# Nanobody swaps against a Chloroflexota flavin reductase-like protein

The target is a flavin reductase-like domain-containing protein from a Chloroflexota bacterium, and the sequence here may be one domain of it.

Target sequence: MVLIIFQMIMNDQNLKDAWAAFPTGVSIITSKDFHGECHGMTANSIMSFSIDPPLVLISVAKSRESNILIKKHRKFGLNILNSDQNEIANFYSAPSEKKIINKINWDLVKYNEVYLISNSLVKMACNVVKQYDHADHTLFIGSVFKLEVEKRKPLIWYDRKYAELV

The binder is a 118-residue nanobody (VHH), numbered sequentially along its chain rather than by an antibody scheme.

Starting nanobody: QVQLQESGGGLVQAGGSLRLSCAASGSISSFFYMGWYRQAPGKEREFVAAIFNDDTTYYADSVKGRFTISRDNAKNTVYLQMNSLKPEDTAVYYCAVLPSPFDGYYYWGQGTQVTVSS

This is the structural model for those sequences.
């Protein structure tokens, strides 16, 4: 009984419920597409990895277009969003976000072939220094070569919805 | 597992109206994104309309002012009200659902045919 109950707890929905209990920031992973334009992916699977050298880690599913683009270009942007930028998160999370690009109302900047989102809470341009494939994801370790930080309230994701700091 | 069933398609005269429904079932607690797409014969599937869990909506330029997306959370259902239909709106209409903004995994319905005759 106890072992069976423990095994039934380990399923996709219970794991998703566990992660829903963990509040995160919201970020956009930016990359250059095959046409030289900005591609973006809404993400919260990011981690500070090292300060010296300045390294970050991101986890990207192999099924995502960003996975192939980052592997090809060996570069990515990490854009942590502020509390006024939920529409940016919505845009880059939706299917066919490229077909809605002509409706964007925010600016991009470019540093050494890396697109970044203007006025983000944090912007980091990264070179991929290591990658590791496991299961259905790739871990990318990025060396930060451009960093900008704004003093704004972060966009928060908690309990399957956008949330506010009180 | 999420399962999606579209309904409400059919044959309609130009200038007429249809209301499409997409009912979701299975193990779901909420939806972040619900969208409608369409595919005409010989063409690529194209975006039509979307609604997010914060009620933000988006529309393709070709349908703005004519189509309205809405949802009923109690029924796990999204609707597409299509008014002033044109022959160019003839297509199979699919709904798509994204439970989380961070998933790379979309659920798609089987589609419902809309045919607009002149």
């Amino acid at each position: 009984m106890v072992l069976i109950i423990f095994q039934m707890i380990m399923n996709d929905q219970n794991l998703k419920d566990a992660w829903a209990a963990f509040p995160t920031g919201v970020s956009i992973i930016t990359s250059k597409d095959f046409h030289g334009e900005c591609h973006g992916m809404t993400a919260n699977s990011i981690m500070s990895f090292s300060i010296d050298p300045p390294l970050v880690l991101i986890s990207v599913a192999k099924s995502r277009e960003s996975n192939i683009l980052i592997k090809k270009h060996r570069k990515f942007g990490l854009n942590i969003l502020n509390s006024d930028q939920n529409e940016i998160a919505n845009f880059y999370s939706a299917p066919s976000e490229k077909k809605i690009i002509n409706k964007i109302n925010w600016d991009l900047v470019k540093y050494n072939e890396v697109y970044l989102i203007s006025n983000s809470l944090v912007k980091m341009a990264c070179n991929v220094v290591k990658q590791y494939d496991h299961a259905d994801h790739t871990l990318f370790i990025g060396s930060v070569f451009k960093l900008e930080v704004e003093k704004r309230k972060p966009l928060i994701w908690y309990d399957r919805k956008y949330a506010e700091l009180v | 597992q999420v399962q999606l069933q579209e309904s409400g398609g059919g044959l309609v005269q130009a200038g007429g109206s249809l209301r499409l429904s997409c009912a979701a079932s299975g193990s779901i607690s909420s939806f972040f994104y619900m969208g409608w797409y369409r595919q005409a014969p010989g063409k690529e599937r194209e975006f039509v309309a979307a609604i997010f869990n914060d009620d933000t909506t988006y529309y393709a330029d070709s349908v703005k002012g004519r189509f309205t997306i809405s949802r009923d959370n109690a029924k796990n259902t999204v609707y597409l009200q299509m008014n002033s239909l044109k022959p160019e709106d003839t297509a199979v209409y699919y709904c798509a659902v994204l439970p989380s903004p961070f998933d790379g995994y979309y659920y798609w319905g089987q589609g419902t045919q809309v045919t607009v005759s002149s």

Every structure and outcome here is predicted, not measured.

The site combines the target's strand residues T42 and A43, helical N86, N90 and S93, and loops bearing I100, W157 and Y162. The nanobody meets it with all three CDRs and framework F47. Each mutant is built on and compared with the baseline, the best design so far.

## Y58->F + P101->I

The binder's Y58, in CDR2, rests on target I100, and its P101, in CDR3, on target W157. The mutant scores far below the baseline.

F58 touches the target's I100 and I101, while the binder's new isoleucine reaches target T42, A89, W157 and Y162. The extra contact does not explain the drop, though losing proline's rigidity or the tyrosine hydroxyl might.

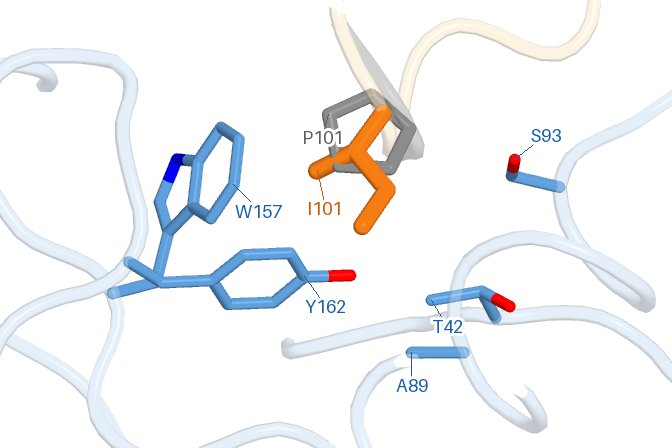
P101->I beside target T42, A89, W157 and Y162, with the old side chain gray, the new one orange and target residues blue. In every panel, a dashed line is a polar contact in that particular model; some don't hold up in repeat predictions, and the text doesn't count them.

## F102->W + D103->Y

In CDR3, F102 nestles against the target's V26, T42, A43, N44 and W157, while D103 grazes target R64. This pair scores below the baseline.

W102 keeps the same partners, and Y103 lies against target K16. The larger ring may fit less comfortably, or the lost negative charge near R64 may matter.

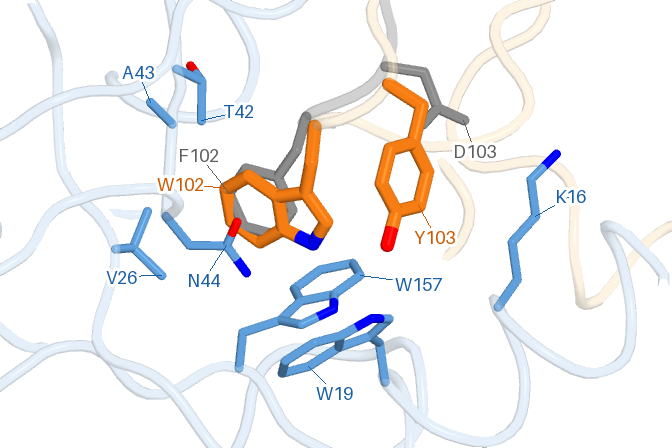
F102->W + D103->Y with target K16, V26, T42, A43, N44 and W157.

## N53->Q + L98->Q

CDR2's N53 hydrogen-bonds to the backbone of target R160, and CDR3's L98 leans on target S93. The mutant scores above the baseline and replaces it.

The longer Q53 keeps the R160 bond and also reaches target K161. Q98 hydrogen-bonds to the S93 backbone, which a leucine side chain cannot do. Amides plausibly suit these polar spots, though neither swap is tested alone.

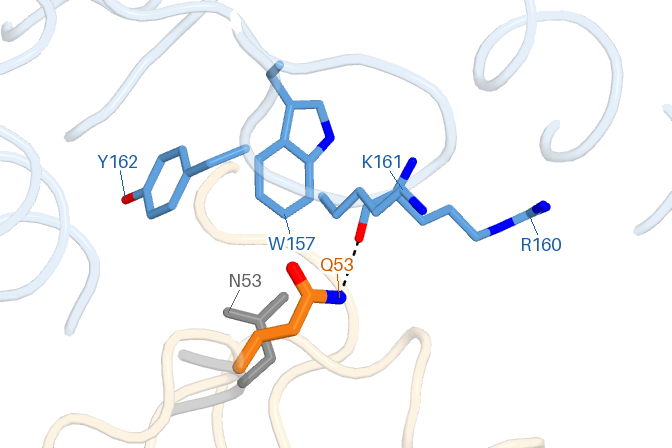
N53->Q near target W157, R160, K161 and Y162.

## F32->P + G104->S

F32, in CDR1, spans the target's N90, S93, W157 and Y162. G104, in CDR3, brushes target R64 and P95. Together the swaps score below the baseline.

P32 retains only W157, and S104 meets R64. Binder Q53 and P101 pick up target Y162, but binder D54 loses its hydrogen bond to target N86, and binder Y106 leaves target K98. Proline probably covers too little of the surface the ring occupied.

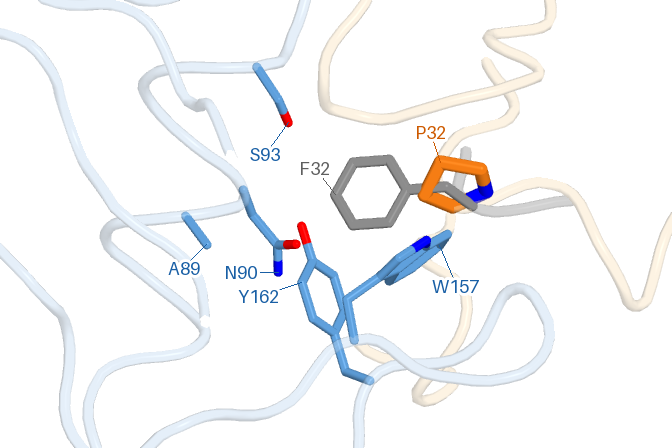
F32->P facing target N90, S93, W157 and Y162.

## F32->L + F102->I

The binder's F32 covers the target patch from N90 to Y162, and its F102 fills the one around T42 and W157. The result scores far below the baseline.

The pose shifts. L32 loses target N90, and I102 touches only target W19 and N44. New hydrogen bonds, from binder Y105 and Y106 to target D136 and R64 respectively, do not make up for it. The two rings likely help seat the nanobody.

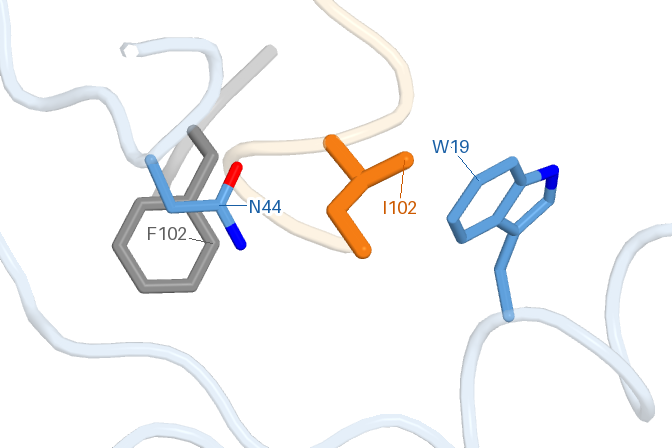
F102->I with target W19 and N44, the old binder laid onto the new pose.

## F32->R + Y33->W

Both positions are in CDR1, where F32 lies against the target's N90, S93, W157 and Y162, and Y33 against its I100. The mutant scores far below the baseline.

R32 hydrogen-bonds to N90 and keeps Y162 but gives up S93 and W157, while W33 stays on I100. A charged side chain may be a poor match for this partly aromatic patch, and the added bulk at 33 could also hurt.

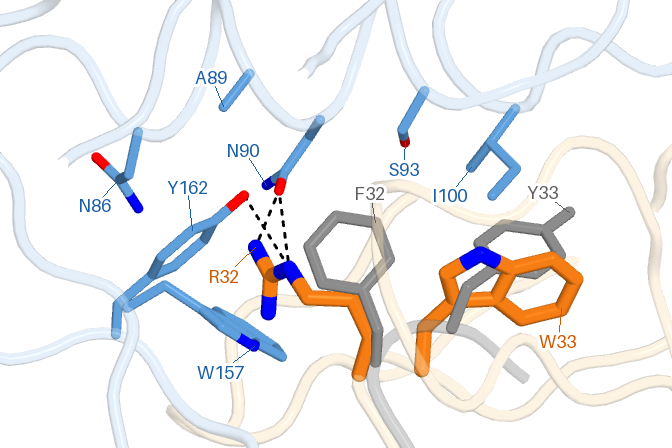
F32->R + Y33->W among target N90, S93, I100, W157 and Y162.

## F52->H + G104->W

CDR2's F52 sits on target N90 and I100, and the binder's G104 only skims target R64 and P95. This combination scores below the baseline.

H52 hydrogen-bonds to N90 but lets go of I100, and W104 presses on R64 and P95. Binder Y33 gains a bond to the N90 backbone, while binder D54 loses its bond to target N86. The new contacts seem not to repay the lost ones.

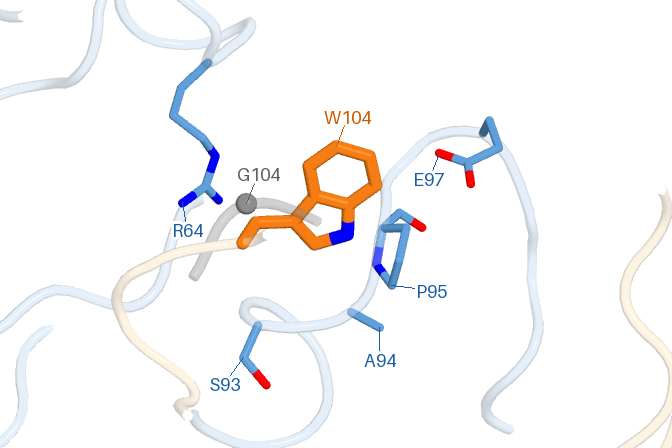
G104->W beside target R64, S93, A94 and P95.

## S30->R + F102->L

CDR1's S30 touches target R160, and binder F102 occupies the patch around target T42 and W157. The pair scores far below the baseline.

R30 forms a salt bridge and a backbone hydrogen bond with target D159, but sits near the like-charged target K161. L102 keeps its neighbors except target V26. Either charge repulsion or the missing ring could be responsible.

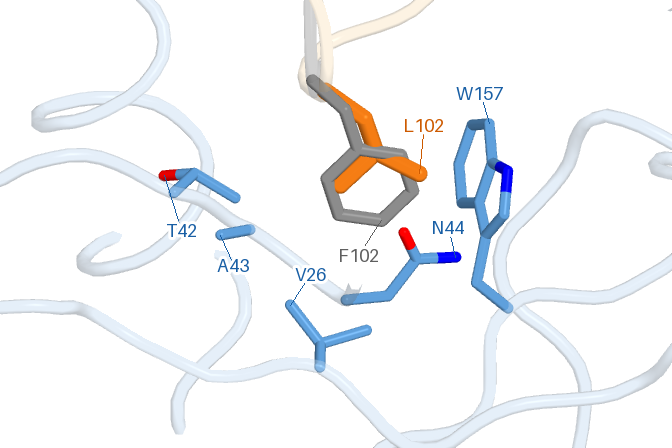
F102->L against target V26, T42, A43, N44 and W157.

## D54->S + F102->L

CDR2's D54 hydrogen-bonds to target N86, and binder F102 again starts against the target's V26, T42, A43, N44 and W157. The mutant scores far below the baseline.

S54 loses that bond and merely grazes target N90, L102 misses V26, and binder Y58 slips off target I101. Every mutant with an aliphatic residue at 102 has dropped steeply, which suggests a need for a flat ring, although each carries a second swap.

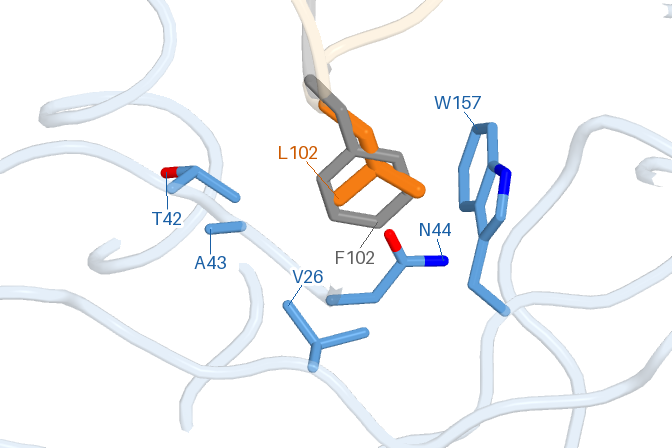
F102->L with target V26, T42, A43, N44 and W157 around it.

## Y33->A + F52->Y

The binder's Y33 and F52 both touch target I100, and F52 also meets target N90. This mutant scores above the baseline and is carried forward.

A33 has no lasting target contact, while Y52 holds both N90 and I100. Framework Y37 gains a hydrogen bond to the backbone of target K98. Binder D54 and Q98 settle against target Y162 and S93 respectively, and binder F102 loses target V26. Trimming position 33 may let the surfaces sit closer, but the tyrosine's share cannot be separated out.

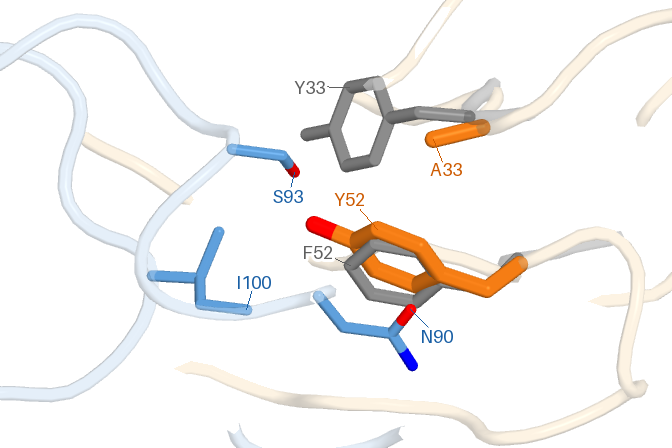
Y33->A + F52->Y near target N90, S93 and I100.

## F32->L + Y52->P

Binder F32 and Y52 share target N90, with F32 extending to the target's S93, W157 and Y162, and Y52 to its I100. The swaps score far below the baseline.

L32 keeps only W157 and Y162, and P52 makes no steady contact. Binder D54 loses target N86 and Y162, despite gains in CDR3. Removing both rings probably leaves the target's helix poorly covered.

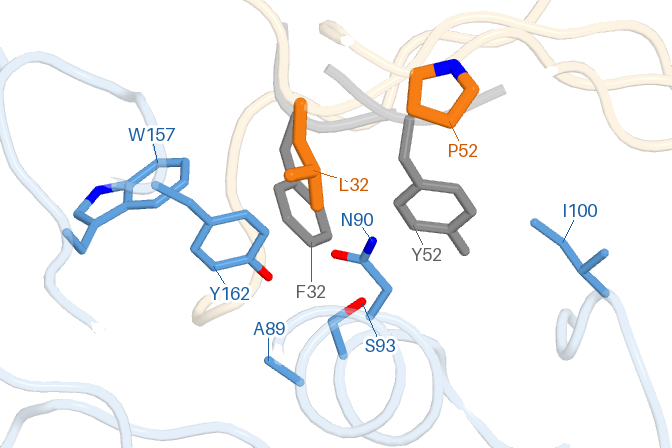
F32->L + Y52->P opposite target N90, S93, I100, W157 and Y162.

## S29->P + P101->L

CDR1's S29 has no steady target contact, and binder P101 rests on target W157. The mutant scores below the baseline.

P29 stays clear of the target too. L101 spreads over the target's V26, T42, A89, W157 and Y162, while binder F32 loses target N90 and S93. The leucine may crowd F32.

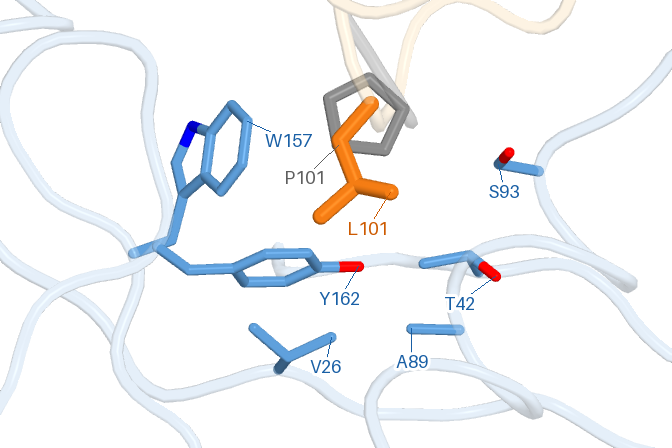
P101->L amid target V26, T42, A89, W157 and Y162.

## S100->D + P101->L

In CDR3, S100 makes no lasting target contact, while P101 touches target W157. This version scores below the baseline.

D100 finds no partner, and L101 reaches the target's V26, T42, W157 and Y162. Binder F32 again loses target S93, and binder Y37 detaches from target K98. The leucine's contacts appear to come at the expense of others.

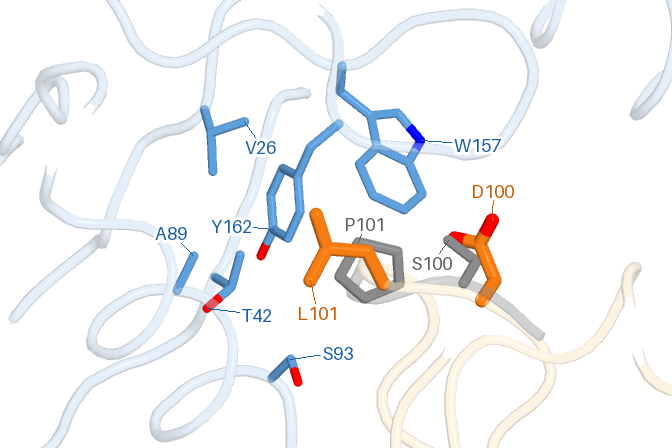
S100->D + P101->L near target V26, T42, W157 and Y162.

## P101->L + G104->P

Binder P101 lies on target W157, and binder G104 lightly touches target R64, S93 and P95. The pair scores far below the baseline.

L101 again spreads widely, and P104 meets R64. The binder's F32, Y52 and D54 lose the target's S93, I100 and N86, respectively. Moving the proline may distort CDR3. Serine, tryptophan and proline at 104 all coincide with loss of the N86 bond, hinting that glycine's small size or flexibility matters.

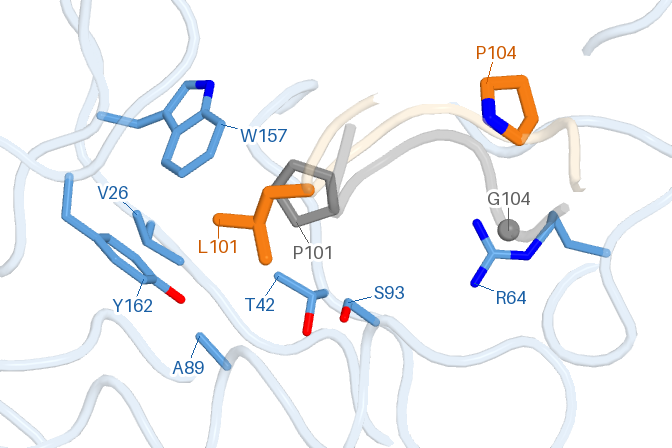
P101->L + G104->P with target V26, T42, R64, W157 and Y162.

## Y58->R + Y106->Q

Binder Y58 now hydrogen-bonds to target N90 and lies against the target's I100 and I101. CDR3's Y106 rests on target P95 and K98. The mutant scores below the baseline.

R58 turns to target F91 and the backbone of target E87, and Q106 keeps only P95. Binder D54 and T56 gain bonds to N90, but binder Y52 loses target I100 and binder Y37 its bond to target K98. The tyrosines likely hold this target loop better than flexible polar chains do.

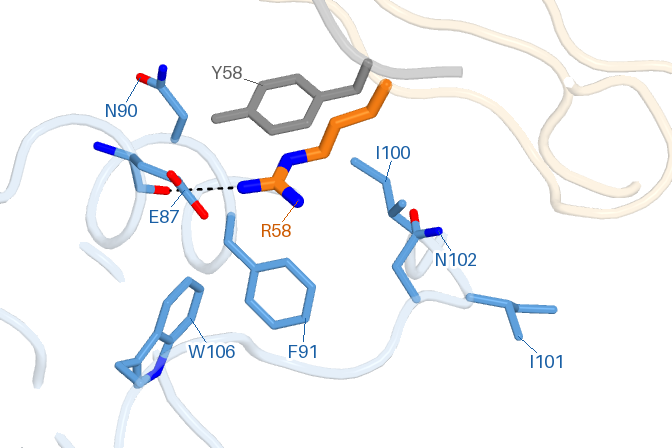
Y58->R beside target E87, N90, F91, I100 and I101.

## The resulting design

The best design carries Y33->A + F52->Y + N53->Q + L98->Q. It scores far above the starting nanobody, and its interface is predicted with confidence.

Final sequence: QVQLQESGGGLVQAGGSLRLSCAASGSISSFFAMGWYRQAPGKEREFVAAIYQDDTTYYADSVKGRFTISRDNAKNTVYLQMNSLKPEDTAVYYCAVQPSPFDGYYYWGQGTQVTVSS

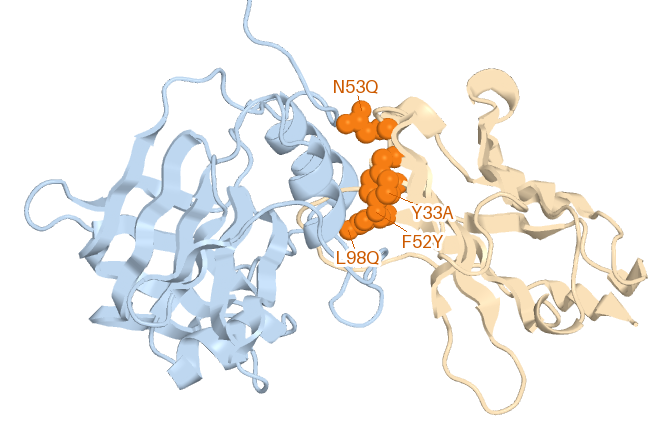
The final complex, with the target pale blue, the binder pale orange and side chains that differ from the start as orange spheres.

## What the predictions favor

Because swaps come in pairs, single-position preferences are inferences. The predictions favor phenylalanine at binder positions 32 and 102, flanking target W157, with a compact proline at 101 and glycine at 104. The target's N90 and its loop from P95 to I101 suit aromatic cover from binder Y37, F47, Y52, Y58, Y106 and W108, with a small residue at 33.

Polar side chains do well at specific spots: binder D54 bonds to target N86, binder Q98 bonds to the backbone of target S93, and binder Q53 lies along target W157 and K161.

The models disfavor replacing the central rings with aliphatic or charged residues, enlarging binder positions 101 or 104, and adding contacts that displace existing ones.